Client: What is the target, and where does the binder sit on it?

Consultant: It is a peptidylprolyl isomerase from Enterobacterales, possibly just one domain of it. The site combines hydrophobic patches with exposed backbone and charged side chains, and an 85-residue minibinder covers it with two helices and a sheet. Every structure and binding effect discussed here is a computational prediction, not a measurement.

Client: Here is the target sequence: MLAWQRFSEWRLAQKMWNTTATQLPVDRQRLLQQQLARQLLLEQAVVEAAQNSLSTVTPDLVQAVTQELEPDLRQSGFSASDRTAVIQHHVLMAGQLASISEQVAVPTSAEVEQWYRRHAARFCRPEQRLTRHLLLTTGEDDSEAISRQLLALRRQLQSDTAAFATLAERHSQCPTALEGGLLGWVSRGLLFTSLDQALFTLHEGELSAIIETDIGWHLLLCEAIRPETPMAQEDALAKAYDHLLLQRQKEQQRQWLVQLVPGRG

And this is the starting binder: MSSSRSAEFFEHLREFKYRKYGIVQFNFDVDPDGNLTIYIFLEDGKLYVREIELPEGVTSPTLLVFFLLRWLEEFFEEEEDEDDE

Predicted starting complex, target first:
């Protein structure tokens, strides 16, 4: 394999399994090679297109690509000549993709305003709950004993919610036990569905009922509520512009790549 | 003890979810732009690769784990609805 192909294999193995390709068992090696084959085909096609174009490689692009790849190149232990080959390959790809992205029409003020009005909810800081959490896992053990333990803890906390941090530190089997069960400011959609639903029905200072999930039994304490807050219109319009531009650039690249590589969907 | 508790918790979650969904390996990577790439390998040989945006408010490793577990639940419910490809 060429240097850039070996580098892509190394990066993919790190991303998929946090290890090197040579340390994988045969069944994982097969999965790696299936994903790698698709990636190498795409990279080769982009580089071939870049070599057939008149686009110019700039020193700034070379520096940016080198800086981006440096940590992986150092960790992978590639030789100086191999590092140069990898950087050259990635510079050609980055230049080609940037050229494709530059072809999009920038969003107009009218388009940005219309998108902003249609998606106004996205330009609010969401409602958040300052949340403490306590978990007792069932594992494969006696669930009745664990349920009784949590009922006793809940009964104690109903009379003194200030003890939540101490009881979570002592009894919770979640890593947040070290911080008295503190999860921080939680918005909708971050926790398991049942925990999410329970949390967002609580008032400030309120302790939840016992909540069962696949992994065990939970208690939540809502310490504070931060209400949904609209973003300033100027900031929201700037974010809408950036979002629309990025969306158009990604779609332009996707359409171009589909035309470039066989088996497109 | 606290380090041991964290390691046991994440190992327990990994093993439990692996059994429930038939996952051989689950891994993820976050790029500099904040995009999360998720790799899901099933015991029947299927491979799923999905890119998603990491939502605002994921400020700790524990919240990331809760988000990923919720995402997995939703993902497998959607995949059960597909009939042919």
């Amino acid at each position: 394999m060429l240097a850039w192909q070996r580098f892509s294999e190394w990066r993919l193995a790190q991303k998929m399994w946090n290890t090197t390709a040579t340390q994988l068992p045969v069944d994982r090696q097969r999965l790696l090679q299936q994903q790698l084959a698709r990636q190498l085909l795409l990279e080769q096609a982009v580089v071939e297109a870049a070599q057939n174009s008149l686009s110019t490689v700039t020193p700034d692009l070379v520096q940016a690509v080198t800086q981006e790849l440096e940590p992986d190149l150092r960790q992978s232990g590639f030789s100086a000549s191999d590092r140069t080959a990898v950087i050259q390959h990635h510079v050609l790809m980055a230049g080609q993709l940037a050229s494709i992205s530059e072809q999009v029409a920038v969003p107009t003020s009218a388009e940005v305003e219309q998108w902003y009005r249609r998606h106004a909810a996205r330009f609010c800081r969401p409602e958040q709950r300052l949340t403490r959490h306590l978990l007792l896992t069932t594992g494969e053990d006696d669930s009745e004993a664990i349920s009784r333990q949590l009922l006793a803890l809940r009964r104690q906390l109903q009379s003194d919610t200030a003890a939540f941090a101490t009881l979570a530190e002592r009894h919770s089997q979640c890593p947040t036990a070290l911080e008295g069960g503190l999860l921080g400011w939680v918005s909708r959609g971050l926790l398991f569905t049942s925990l999410d639903q329970a949390l967002f029905t609580l008032h400030e200072g309120e302790l939840s009922a016992i909540i069962e999930t696949d992994i065990g039994w939970h208690l939540l304490l809502c310490e504070a509520i931060r209400p949904e807050t609209p973003m300033a219109q100027e900031d929201a319009l700037a974010k809408a512009y950036d979002h629309l531009l990025l969306q158009r650039q990604k779609e332009q690249q996707r359409q171009w790549l589909v035309q470039l590589v066989p088996g497109r969907g | 003890m606290s380090s041991s508790r964290s390691a046991e918790f994440f190992e327990h979650l990994r093993e439990f979810k692996y059994r429930k969904y038939g996952i051989v390996q689950f891994n993820f990577d976050v790029d500099p732009d904040g995009n999360l790439t998720i790799y899901i390998f099933l015991e029947d040989g299927k491979l799923y690769v999905r890119e998603i945006e990491l939502p605002e408010g994921v400020t700790s490793p524990t919240l990331l784990v809760f988000f990923l577990l919720r995402w997995l639940e939703e993902f497998f419910e959607e995949e059960e609805d597909e009939d042919d490809e």

How do they meet?

Consultant: The binder's first helix runs past target L135, T137, P175 and I215. Its second helix meets the target loop from G189 to F192, and its sheet faces target K15, M16 and W17.

Client: What happens with L to F at position 13, T to N at position 62 and L to F at position 63?

Consultant: The modelled interaction gets weaker, so the start remains the running best. Originally, L13 in the first helix rests on target I215, while in the second helix T62 meets target T176 and L63 grazes target L190 and its neighbors. The new design has no reliable pose, so its contacts cannot explain the loss.

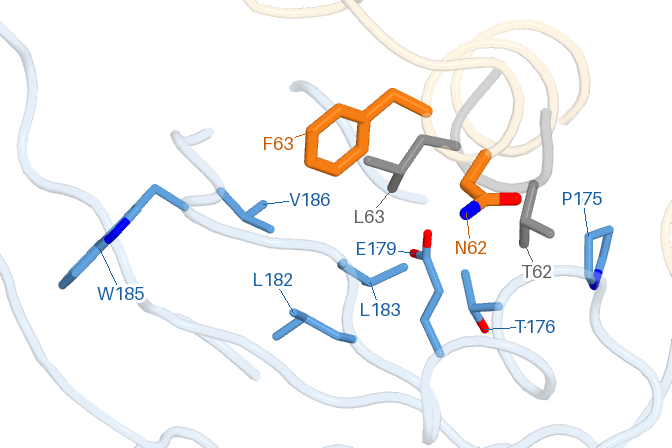
T to N at position 62 and L to F at position 63 near target T176, L183 and V186, with old side chains gray, new ones orange and target residues blue. These views use one predicted model apiece and draw its polar contacts as dashes; a bond that most other predictions lack is treated as absent in the text.

Client: And S to N at position 2 with V to A at position 58?

Consultant: Predicted affinity is essentially unchanged, and neither replacement is kept. At the start of the first helix, serine lies against target L178, which asparagine only brushes. Loop position 58 has little contact with target L190 as either valine or alanine. Both positions seem peripheral.

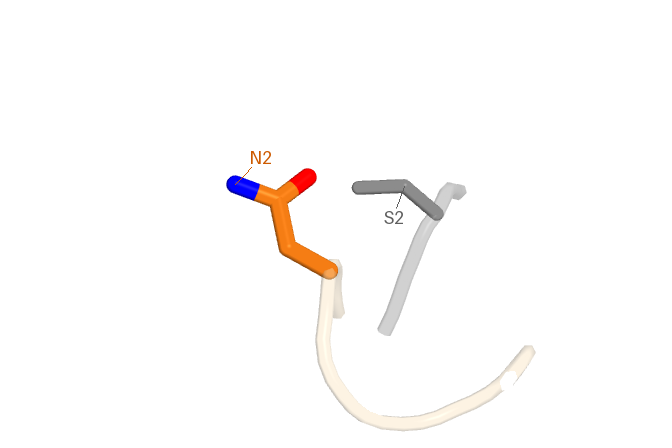
S to N at position 2, with the old binder laid onto the new pose and no target residue close enough to draw.

Client: What about H to F at position 12 and Y to I at position 48?

Consultant: This design is predicted to bind more tightly and becomes the running best. In the first helix, histidine packs only on target T137, whereas phenylalanine also reaches T138, G139 and I215. A larger, nonpolar ring plausibly covers that patch better. Position 48, in the third strand, has no lasting target contact either way, so F12 is the likelier contributor, though it is not isolated.

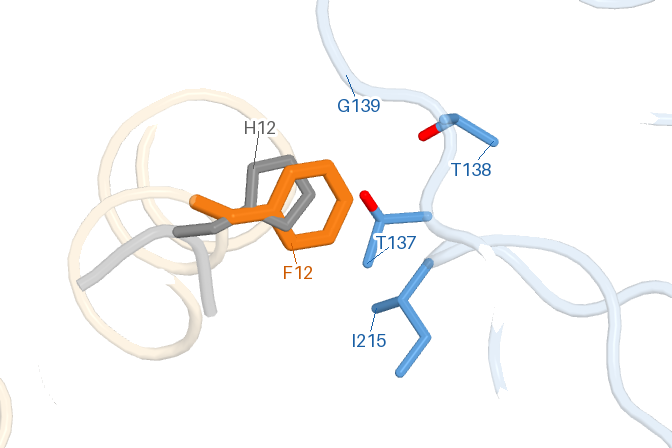
H to F at position 12, beside target T137, T138, G139 and I215.

Client: How does it fare with F to Q at position 16, P to K at position 32 and R to E at position 70?

Consultant: Together they are expected to reduce affinity, and none is kept. Position 16 in the first helix just skims target T138 before and after, and loop position 32 loses a faint contact with target E68. In the second helix, R70 lies along target G189 and L191 and hydrogen-bonds to the L191 backbone. Glutamate instead touches target F192 and bonds to T193. It cannot donate a hydrogen bond to a backbone carbonyl as arginine can, which may contribute.

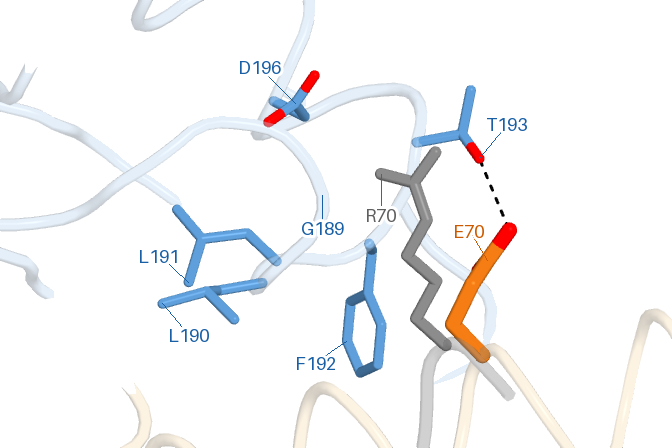
R to E at position 70, with target G189 through T193 and D196.

Client: What does F to E at position 41 do alone?

Consultant: It is about level by the score, so the running best stands. In the second strand, phenylalanine packs on target M16 and W17. Glutamate hydrogen-bonds to W17, touches R28 and L31, and forms a salt bridge with R28. The polar contacts apparently make up for the lost ring.

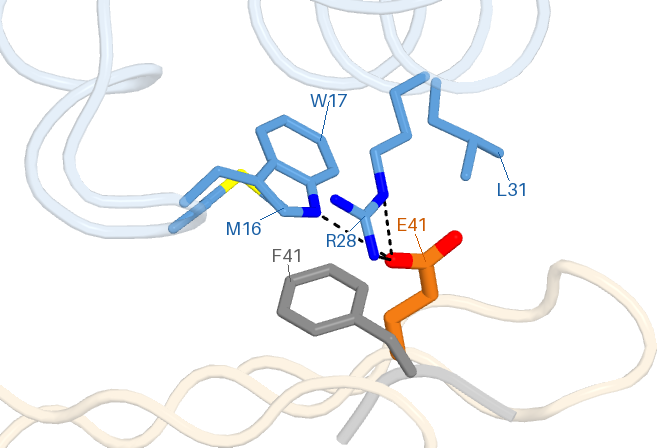
F to E at position 41, among target M16, W17, R28 and L31.

Client: Suppose we take F to Y at position 12 and R to N at position 70?

Consultant: That design is inferior by the score and is set aside. Tyrosine stays on target T137 and I215 and adds hydrogen bonds to T138 and the I215 backbone. The short asparagine hardly reaches the target's G189 to T193 stretch, giving up arginine's packing and backbone bond. That loss could outweigh the new bonds, but the two effects cannot be separated.

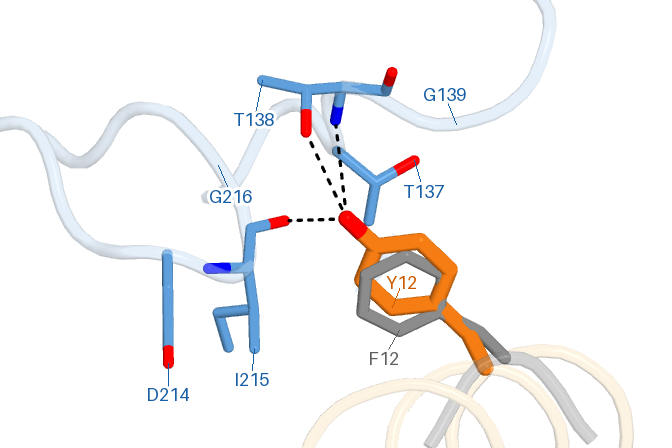
F to Y at position 12, near target T137, T138, G139 and I215.

Client: And F to Y at position 12 with P to W at position 55?

Consultant: The pair is predicted to bind more weakly, leaving the running best as it is. Tyrosine again adds hydrogen bonds around target T138 and I215. In the loop, tryptophan extends proline's contact with target L190 to G189, but binder F67 loses its backbone hydrogen bond to L190. The bulky ring may disturb that pairing, or burying tyrosine's hydroxyl may cost more than it returns.

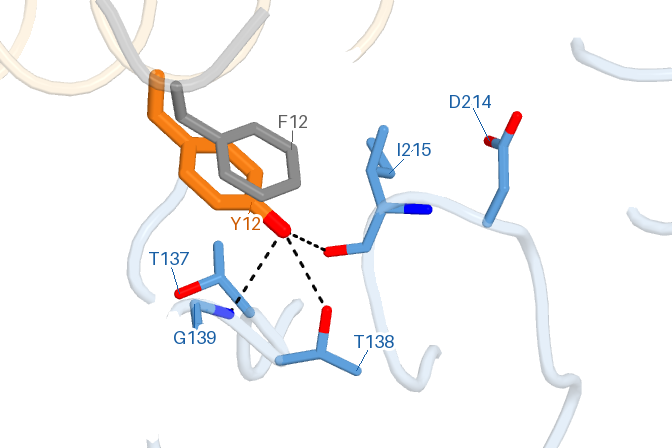
F to Y at position 12, with target T137, T138, G139, D214 and I215.

Client: What comes of G to D at position 57?

Consultant: This replacement is expected to reduce affinity and is dropped. The loop glycine makes only glancing contact with target W185, S187 and L190. Aspartate hydrogen-bonds to the side chain and backbone of S187, so the contacts alone do not explain the result. Perhaps stripping water from a charge beside the hydrophobic L190 is too costly.

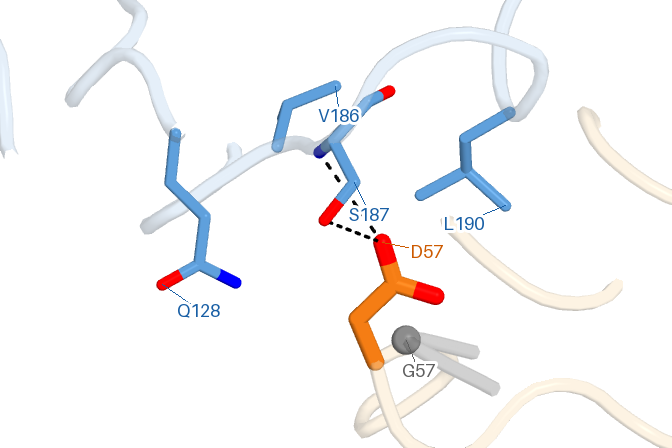
G to D at position 57, next to target V186, S187 and L190.

Client: How about R to D at position 5, N to V at position 35 and F to L at position 41?

Consultant: The modelled interaction holds about steady, and nothing is carried forward. Aspartate in the first helix gives up arginine's hold on target Q173 and the backbone of E169 and S172. In the second strand, valine loses a marginal contact with target K250, while leucine keeps target W17 and trades M16 for L31. R5 therefore looks dispensable, unless the other replacements mask its loss.

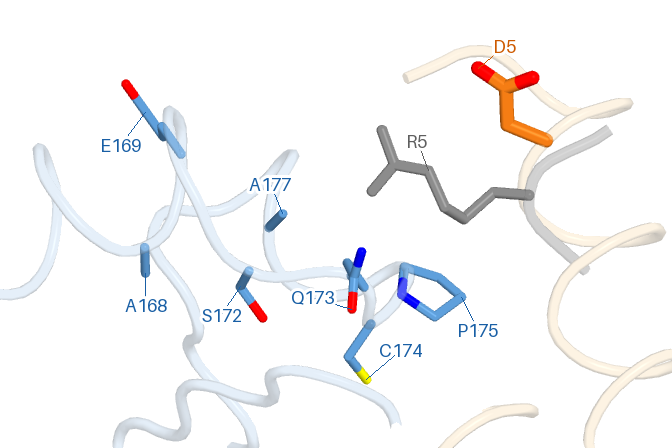
R to D at position 5, near target E169, S172 and Q173.

Client: What is the effect of L to F at position 69?

Consultant: Predicted binding hardly moves, so leucine stays. Either side chain packs from the second helix onto target F192, and the ring finds no further partner. Leucine seems to be hydrophobic enough here.

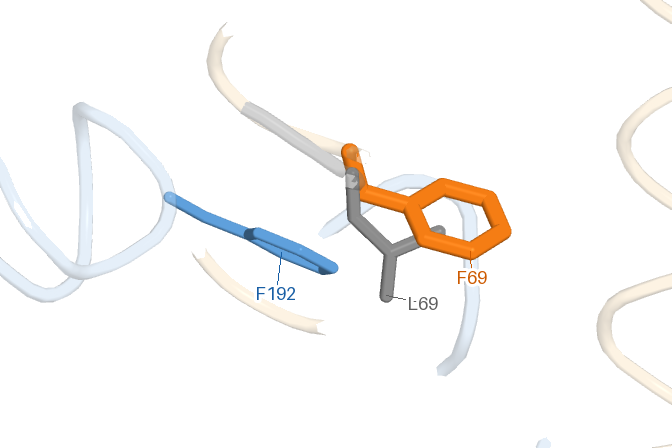
L to F at position 69, against target F192.

Client: Then F to L at position 9, F to E at position 41 and G to A at position 57?

Consultant: This combination is superior by the score and becomes the running best. In the first helix, leucine keeps target P175 but loses L135. E41 again exchanges ring packing for a hydrogen bond to target W17 and a salt bridge with R28. Alanine rests on target L190, which glycine scarcely reaches. A small nonpolar group plausibly suits that spot better than aspartate, but this design alone cannot assign credit.

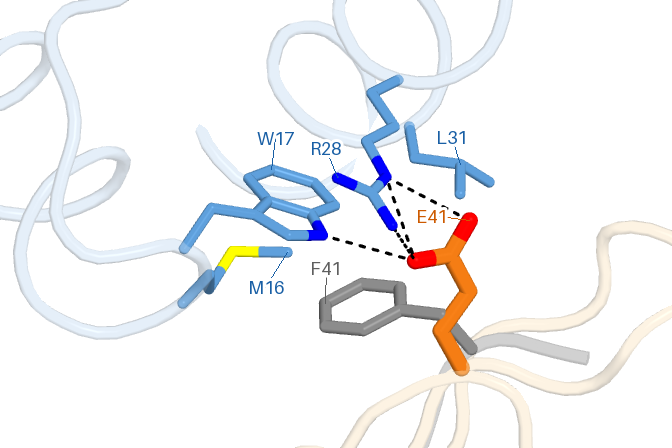
F to E at position 41, facing target M16, W17, R28 and L31.

Client: What about F to W at position 16?

Consultant: The modelled interaction gets weaker, so phenylalanine is retained. F16 packs on target I215, and tryptophan adds T137. Elsewhere, though, binder F66 loses target H133 and C174, and binder T62 loses target L183. The larger ring may nudge the second helix out of place.

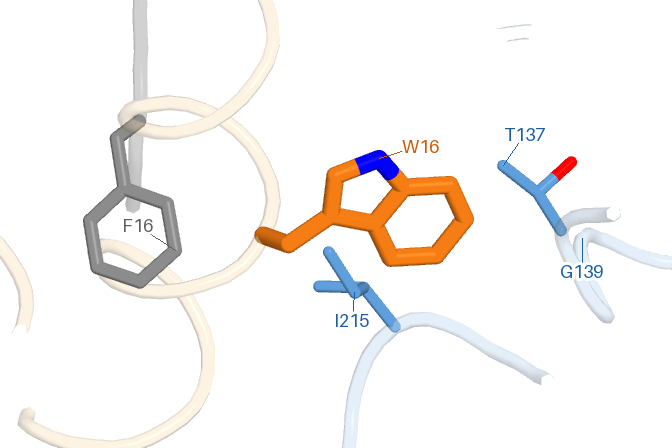
F to W at position 16 near target T137, G139 and I215, with the old binder laid onto the new pose.

Client: And L to F at position 9?

Consultant: Restoring phenylalanine is expected to enhance affinity, and this design becomes the running best. Leucine packs only on target P175, while the ring spans L135, T137, C174 and P175, apparently filling the patch better. Binder F10 also regains target P175. The earlier gain thus probably comes despite L9, and since E41 alone is neutral, A57 is its likeliest source.

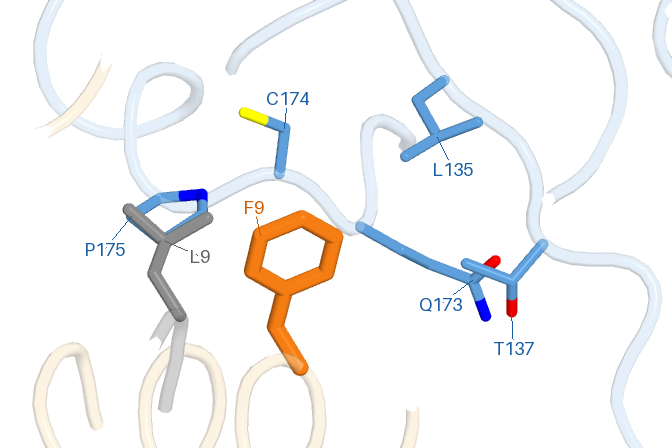
L to F at position 9 among target L135, T137, C174 and P175, with the old binder laid onto the new pose.

Client: What happens with F to H at position 16, Y to D at position 39 and R to M at position 70?

Consultant: The design is predicted to bind far more weakly and is discarded. Histidine leaves target D214 and I215 for T137. In the second strand, tyrosine lies on target K15 and M16, but aspartate only grazes K15. Methionine still packs along the target loop but lacks arginine's bond to the L191 backbone. The pose shifts, and binder F9 and F10 lose target P175. With all three regions disturbed, no single replacement can be blamed.

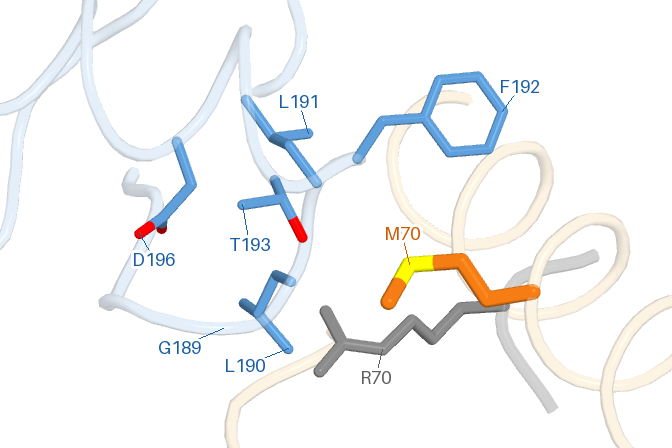
R to M at position 70, alongside target G189 through T193 and D196.

Client: Which design is best overall?

Consultant: The one carrying F12, E41, I48 and A57, with F9 restored. It is far superior to the start by the score, and its predicted interface is confident. Its sequence is: MSSSRSAEFFEFLREFKYRKYGIVQFNFDVDPDGNLTIYIELEDGKLIVREIELPEAVTSPTLLVFFLLRWLEEFFEEEEDEDDE

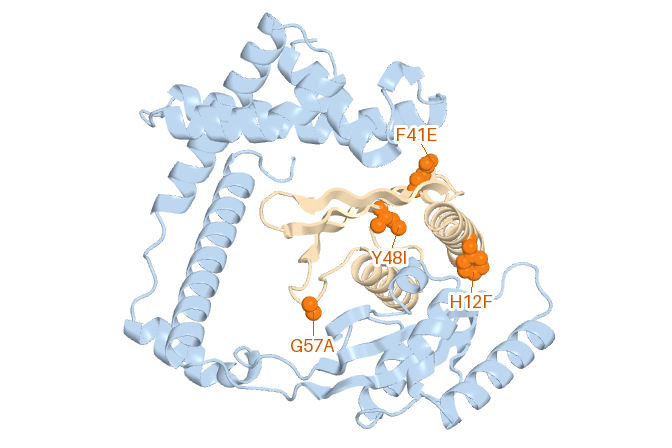
The whole final complex, with the target pale blue, the binder pale orange and side chains that differ from the start as orange spheres.

Client: So what does this target want from a binder?

Consultant: The predictions favor phenylalanines at binder positions 9, 12 and 16, covering target L135, T137, P175 and I215, and a small nonpolar residue at 57 against target L190. The best design also retains binder F66 on target L191 and F192, the backbone bond from binder F67 to target L190, and binder Y39 on target K15 and M16. Arginine is favored at 70, where it bonds to the target's L191 backbone, although its substitutes all come with other replacements.

There is latitude at 41, which accepts a hydrophobic residue or glutamate, and at 69, which accepts leucine or phenylalanine. The predictions argue against leucine at 9, tryptophan at 16 and aspartate at 57, and less certainly against tyrosine at 12. Extra hydrogen bonds alone do not assure tighter predicted binding on this surface.